# A nanobody against a DUF732 domain-containing protein

The target is a DUF732 domain-containing protein from Lysobacter enzymogenes.

Target sequence: MNARLRTSIPAFSVVALLASASTLAADSYTLTASHFDFTAQDAVARVSQELVEACERRGDAAGQVTVNQIARDPYVYFAEATIVCHRN

Starting nanobody, numbered sequentially along the chain: QVQLVESGGGSVQAGGSLRLSCAASGSLSGFSYLAWFRQAPGKGREGVAVIHGSPSYADAVKGRFTISQDNAKNTLYLQMNSLKPEDTAMYYCAALGLYYQGSNPYLSDESQYWGQGTQVTVSS

Structure prediction before any mutation:
């Protein structure tokens, strides 16, 4: 079962190991969506909820939501936002 | 240019149902969203339901009203159930919001088309 009794790592410089650890962001991606609602607050809330659910439907963790744009008219609001999804 | 004509309004007792229709003279697919608004006497116009893929509803009508569309018939619908006297208003159909030319959206007042309205009266 345990054919590998040692966990020796080839000699690497400490700088190389730190550089490898800093690439964990490659396990993340973004999704963008938009939504219309009757207030800016509701448009942002609904697009944010859809983005969180989209990460979770993929089996991934929902990260930061950033609102990119809110467009206004006298009656309806458009909100566009982006979420970071973290791969599991 | 698109013309919108509402129908299906009328008088009904509280607890009743009505289905509003909004027939469009042309395609509704060029608009970013479609909506129903209403205006009661002495009040401002308020949003009722909006659809762009997923529908959204004003809090006062959630669970009672359903917006839908039939693009083959160029028609927008509002199913209104469990009507209350507070729902009494002139109801307007609208094709609004961003208009796409290719992949580029436009946000313009000229991208707003409204019907003339249909009266809904709910008596207690």
């Amino acid at each position: 079962m345990n054919a590998r009794l040692r966990t020796s790592i080839p000699a690497f410089s400490v700088v190389a190991l730190l550089a490898s650890a800093s690439t964990l962001a490659a396990d993340s991606y973004t999704l963008t969506a938009s939504h219309f609602d009757f207030t800016a607050q509701d448009a942002v809330a609904r697009v944010s909820q859809e983005l969180v659910e989209a990460c979770e439907r993929r089996g991934d963790a929902a990260g930061q939501v950033t609102v990119n744009q809110i467009a206004r008219d006298p009656y309806v609001y458009f909100a566009e936002a982006t979420i970071v999804c973290h791969r599991n | 240019q698109v013309q919108l004509v509402e129908s299906g309004g009328g008088s009904v007792q509280a607890g009743g149902s009505l289905r509003l229709s909004c027939a469009a003279s042309g395609s509704l697919s060029g608009f970013s969203y479609l909506a129903w608004f209403r205006q009661a006497p002495g009040k401002g116009r308020e949003g009722v339901a909006v659809i762009h893929g997923s529908p959204s509803y004003a809090d006062a009508v959630k669970g009672r009203f359903t917006i839908s569309q039939d693009n083959a018939k160029n028609t927008l619908y509002l199913q209104m159930n469990s009507l209350k006297p507070e729902d009494t208003a002139m109801y307007y159909c609208a094709a609004l919001g961003l208009y796409y030319q290719g992949s580029n959206p436009y946000l313009s007042d000229e991208s707003q088309y409204w019907g003339q309205g249909t009266q809904v009266t709910v008596s207690s």

All structures and binding effects here are predicted by computation, not measured in a laboratory.

## CDR1 and CDR2 at the target's strands

The first candidate combines Y33E, S54N and S56R. In the parent, the best design so far, Tyr33 rests against the target's Phe36 and Val76 and hydrogen-bonds to Asp73. Ser54 hydrogen-bonds to the target's Glu50, and Ser56 to its His35 and Asp37. With these edits in place, predicted binding falls. No reliable pose emerges, but trading an aromatic ring for a negative charge near Asp73 is a plausible contributor.

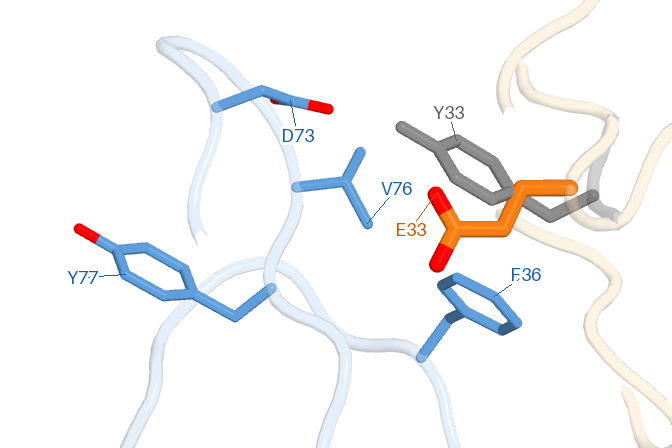
Y33E overlaid on the parent's pose, with the old side chain gray, the new one orange and the target's Phe36, Asp73 and Val76 blue. Dashes in these pictures mark polar contacts in a single prediction; the description keeps to bonds found in a majority of the models.

Y33N, S56K and L98S replace the same tyrosine and Ser56, plus a CDR3 leucine without steady target contact. What happens to computed binding is that it goes down. The pose is again uncertain. Asparagine may be too small to stand in for the ring, or lysine too long for its site.

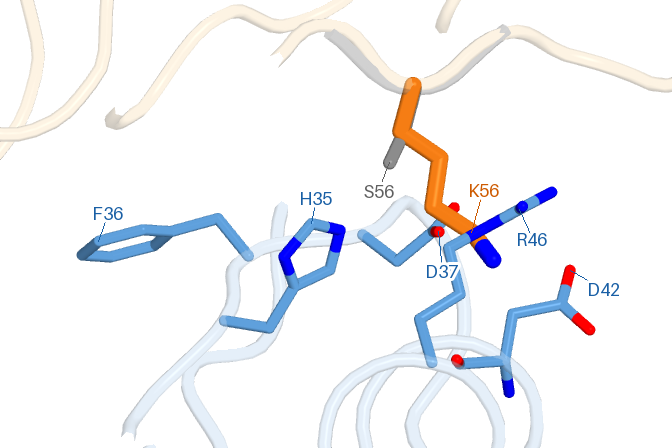
S56K overlaid on the parent's pose near the target's His35, Phe36 and Asp37.

Y33H comes with V50P, which replaces a valine lying against the target's Phe36 and Phe38. It would seem that the pair leaves predicted affinity lower, with no dependable pose to inspect. Histidine is shorter and more polar than tyrosine, and proline can distort a strand, so either could be responsible.

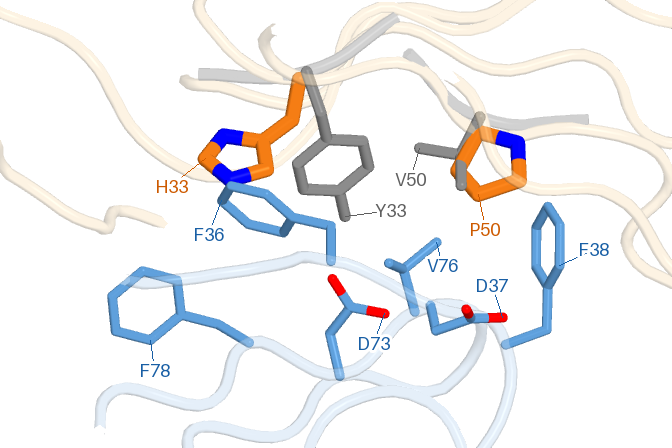
Y33H and V50P overlaid on the parent's pose near the target's Phe36, Phe38 and Asp73.

## CDR3 and CDR2 along the same face

L107F enlarges a CDR3 leucine that has no steady partner on the target. The predicted verdict is neutral, so the parent stays. The pose shifts and the ring meets the target's Arg72 and Asp73, apparently to no net benefit.

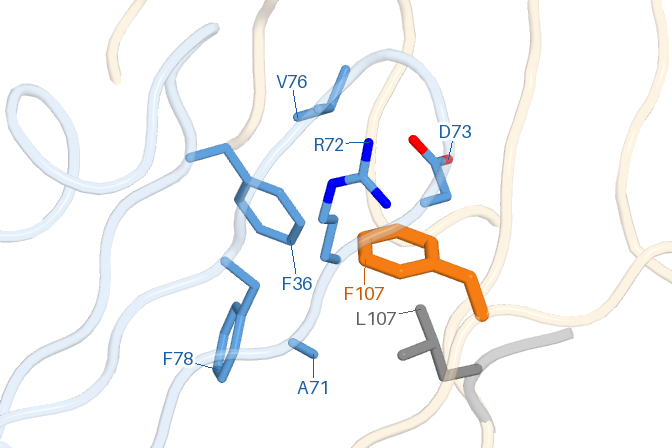
L107F near the target's Arg72 and Asp73.

H52G, S56A and N104R come next. His52 leans on the target's Phe36, Ser56 bonds to its His35 and Asp37, and Asn104 makes no lasting contact. With these edits, the binder is predicted to outperform the parent, and all three carry forward. Gly52 only grazes Phe36, Ala56 sits against Asp37, and Arg104 brushes the target's Gln69. In the shifted pose, the binder's Pro105 reaches Phe78 and its Leu107 reaches Asp73. Smaller CDR2 side chains may let CDR3 settle onto the target, though no single edit can be credited.

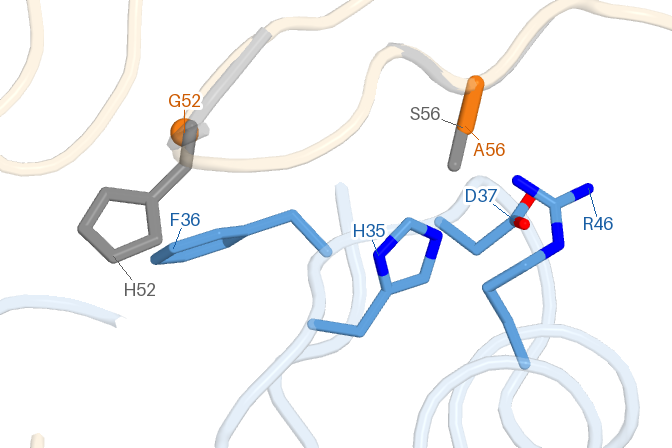
S56A and H52G near the target's His35, Phe36 and Asp37, with the old binder overlaid on the new pose.

P105V changes the proline now resting on the target's Phe78. With valine in place, modelled binding rises, and this candidate becomes the parent. The pose adjusts, and Val105 lies against both Phe78 and Gln69, making a backbone hydrogen bond to the latter. Valine probably helps by staying hydrophobic while supplying the backbone NH and flexibility that proline lacks.

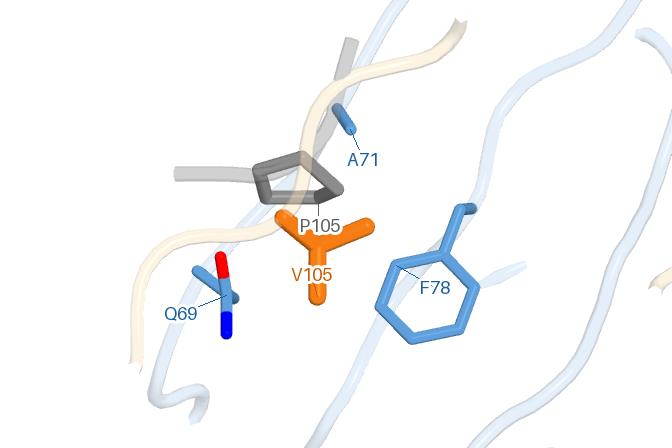
P105V beside the target's Gln69, Ala71 and Phe78.

## The loops around the target's Phe36

S32Q lengthens a CDR1 serine that only skims the target's Phe36. Predicted binding goes sharply down, and no reliable pose is found. So light a contact does not explain the drop; perhaps there is little room here.

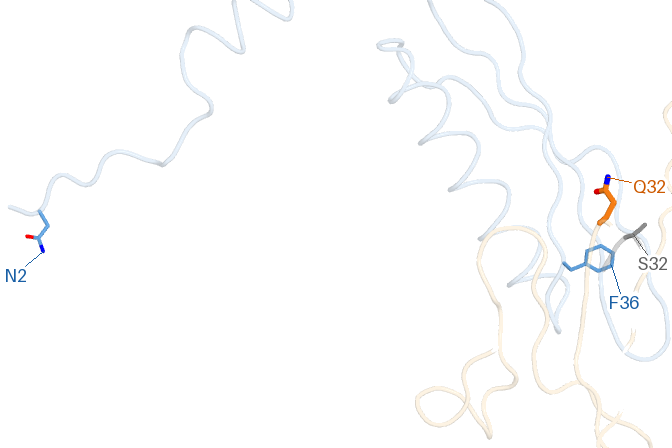
S32Q near the target's Asn2 and Phe36.

S32P puts proline at the same lightly touching position. It would seem to leave computed affinity far lower, again without a trustworthy pose. Two such different replacements suggest that serine's small size or its backbone shape supports the loop.

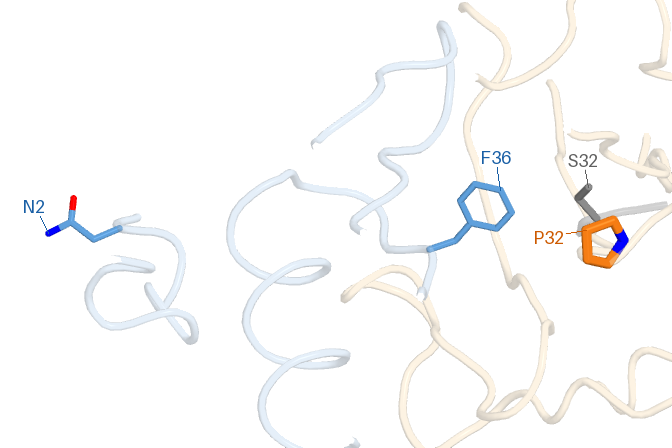
S32P near the target's Asn2 and Phe36.

Y33S, G52S and G53A are tested together. The parent's Tyr33 covers the target's Phe36 and Val76, Gly52 shares a backbone hydrogen bond with its Asn2, and Gly53 brushes its first three residues. The predicted verdict is a loss. In a shifted pose, both new serines touch Phe36, but Ser33 misses Val76 and Ala53 has no steady contact. The binder's Leu96 and Leu107 reach Val76 instead, which may not make up for the missing ring.

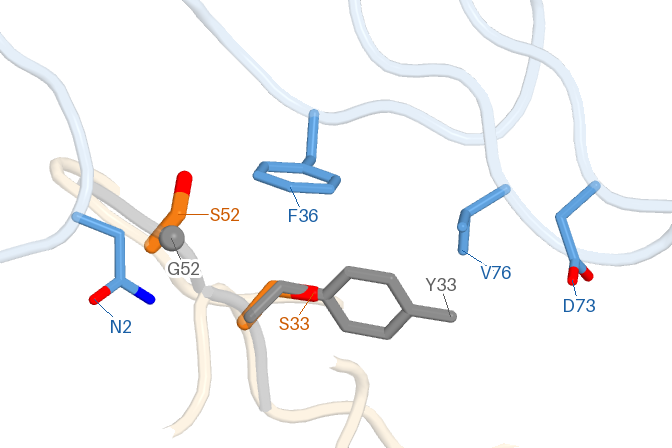
Y33S and G52S near the target's Asn2, Phe36 and Val76.

## CDR3 and the flanks of the site

S29Y and S103T replace a CDR1 serine with no stable contact and a CDR3 serine whose backbone bonds to the target's Gln69. The candidate is predicted to roughly match the parent, which is retained. The pose moves, Tyr29 finds the target's Phe12, and Thr103 keeps the bond, as a backbone interaction can when the side chain changes.

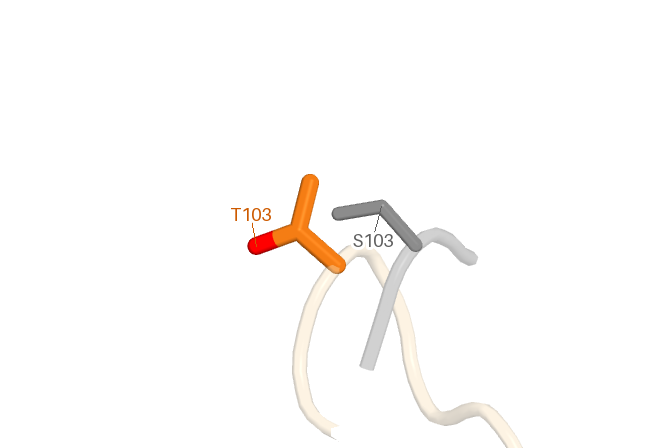
S103T, with the old binder overlaid on the new pose and no target residue close enough to be drawn.

L107F returns alongside S111N. By now Leu107 lies against the target's Ala71, Arg72 and Asp73, while Ser111 has no steady contact. With both edits in place, predicted binding rises, and both are kept. Phe107 holds the leucine's contacts and adds the target's Phe36 and Phe78, while Asn111 still finds no partner. The ring is the likelier cause, though it is not tested alone in this parent. Its earlier neutral result suggests that it pays off only once CDR3 is positioned to reach those aromatics.

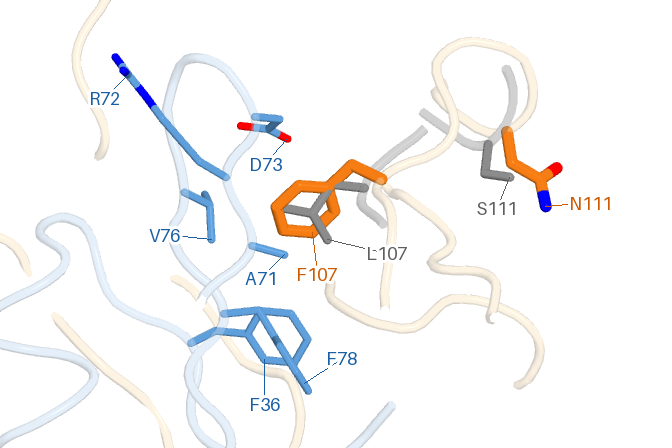
L107F and S111N, with the target's Phe36, Ala71, Arg72, Asp73 and Phe78.

A56G, paired with S103T, removes the methyl group resting on the target's Asp37, at the opposite side of the binder's footprint from Ser103 and its bond to Gln69. Computed binding goes steeply down. Gly56 makes only glancing contacts and Thr103 keeps its bond. As the pose shifts, the binder's Ser54 gains a hydrogen bond to His35, but Phe107 loses Phe36. Since S103T was tolerated earlier, glycine is the main suspect, perhaps because it loosens CDR2.

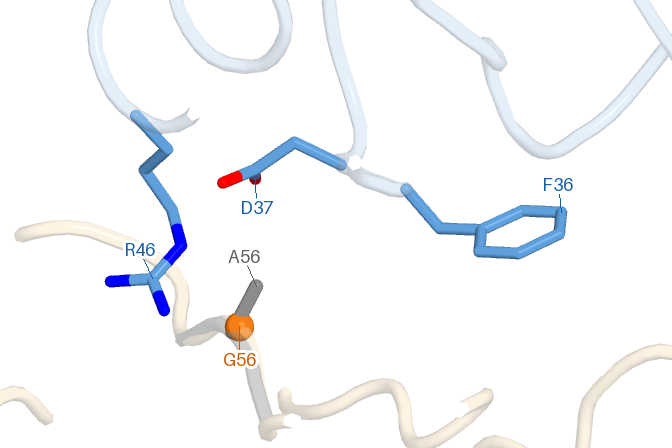
A56G near the target's Phe36, Asp37 and Arg46, with the old binder overlaid on the new pose.

L96Q alters a CDR3 leucine that just grazes the target's Asp73. It would seem that this leaves predicted affinity higher, and it joins the parent. Gln96 touches Asp73 just as lightly, but the pose shifts and the binder's framework Trp114 regains its starting contact with the target's Tyr75. A polar amide may suit the acidic neighbor better, although the local contacts do not explain the gain.

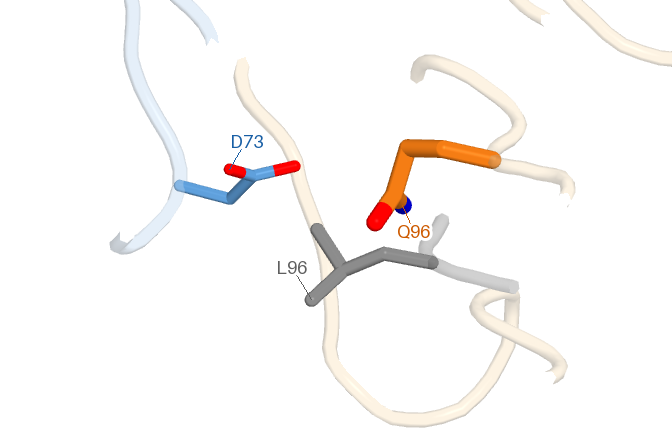
L96Q beside the target's Asp73.

S54Y, Y99S and V105S replace the serine bonded to the target's Glu50, a tyrosine without steady contact, and the valine on its Gln69 and Phe78. The computed verdict is a loss. Tyr54 lies against Glu50 without the hydrogen bond, and Ser99 remains unengaged. In the altered pose Ser105 only brushes the target's Arg6 and Thr7, and the binder's Trp114 leaves Tyr75. Giving up anchors in both CDR2 and CDR3 is the probable cost.

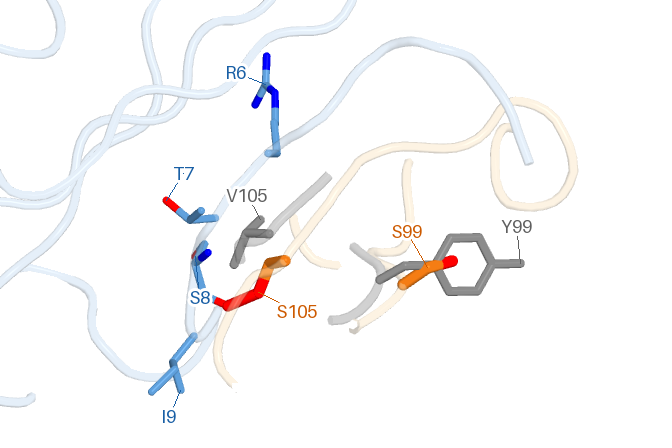
V105S and Y99S, with the target's Arg6 and Thr7 and the old binder overlaid on the new pose.

## The CDR2 side of the interface

S32N and G52E enlarge two residues that each skim the target's Phe36. This candidate is predicted to fall far behind the parent. Asn32 still hardly touches Phe36, while Glu52 rests on it and hydrogen-bonds to His35. The pose shifts, and the binder's Ser54 trades the target's Glu50 for Arg46. Crowding at either position may outweigh the new contacts.

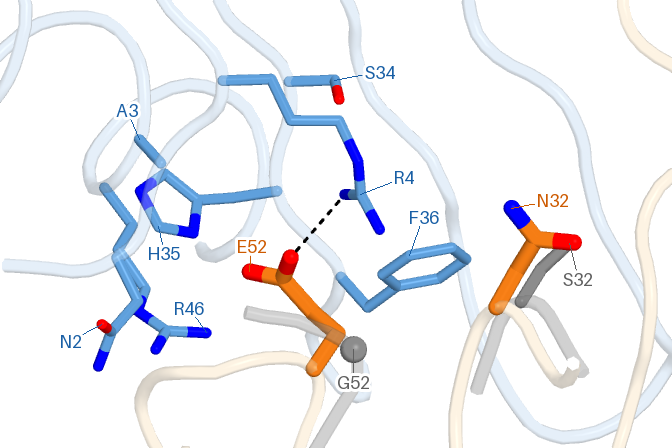
G52E and S32N near the target's His35, Phe36 and Arg46.

V50G strips away the side chain that lies against the target's Phe36 and Phe38. With glycine in place, modelled binding falls sharply. Gly50 retains only a faint touch on Phe38, the pose shifts, and the binder's Ser54 again swaps Glu50 for Arg46. The valine most likely fills a hydrophobic space that helps seat CDR2.

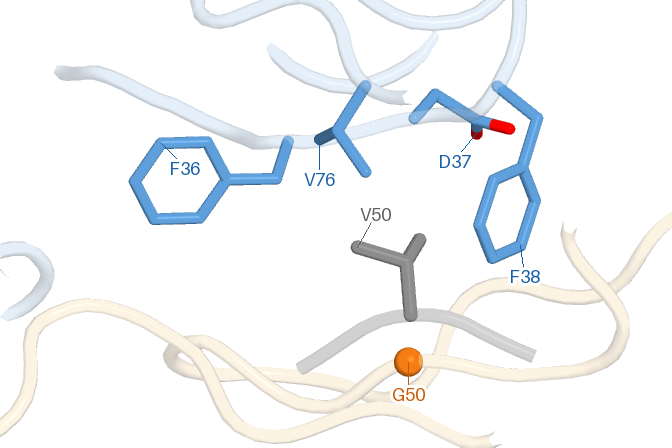
V50G near the target's Phe36, Asp37 and Phe38.

## What this target wants from a binder

The best design carries H52G, S56A, L96Q, N104R, P105V, L107F and S111N. It is predicted to bind far better than the start, with moderate confidence in its modelled interface.

Final sequence: QVQLVESGGGSVQAGGSLRLSCAASGSLSGFSYLAWFRQAPGKGREGVAVIGGSPAYADAVKGRFTISQDNAKNTLYLQMNSLKPEDTAMYYCAAQGLYYQGSRVYFSDENQYWGQGTQVTVSS

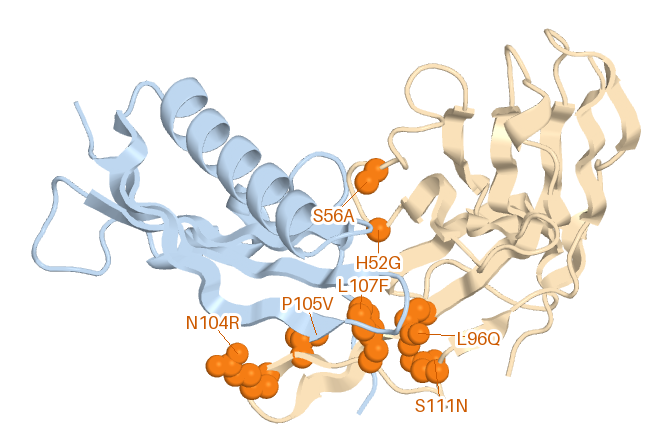
The final complex, with the target pale blue, the binder pale orange and the side chains that differ from the start as orange spheres.

The predictions favor hydrophobic cover for the target's aromatic residues. The binder's Tyr33, Val50, Leu98 and Phe107 surround Phe36, while Leu98, Val105 and Phe107 meet Phe78. Val50 also covers Phe38, and the framework's Phe37, Arg45 and Trp114 lie against Tyr75. Hydrogen bonds complete the fit, running from the binder's Tyr33 to Asp73, from Ser54 to Glu50, and from the backbone at 103 and 105 to Gln69.

They also favor small binder residues nearby, with serine at 32, glycine at 52 and alanine at 56, and they prefer glutamine to leucine at 96. The clearest things to avoid are glutamine or proline at 32 and glycine at 50. Replacing Tyr33, or putting glycine or a long basic residue at 56, also looks unfavorable, though those edits appear only in combinations. New contacts alone do not ensure a predicted gain, especially when a shift in pose gives up existing ones.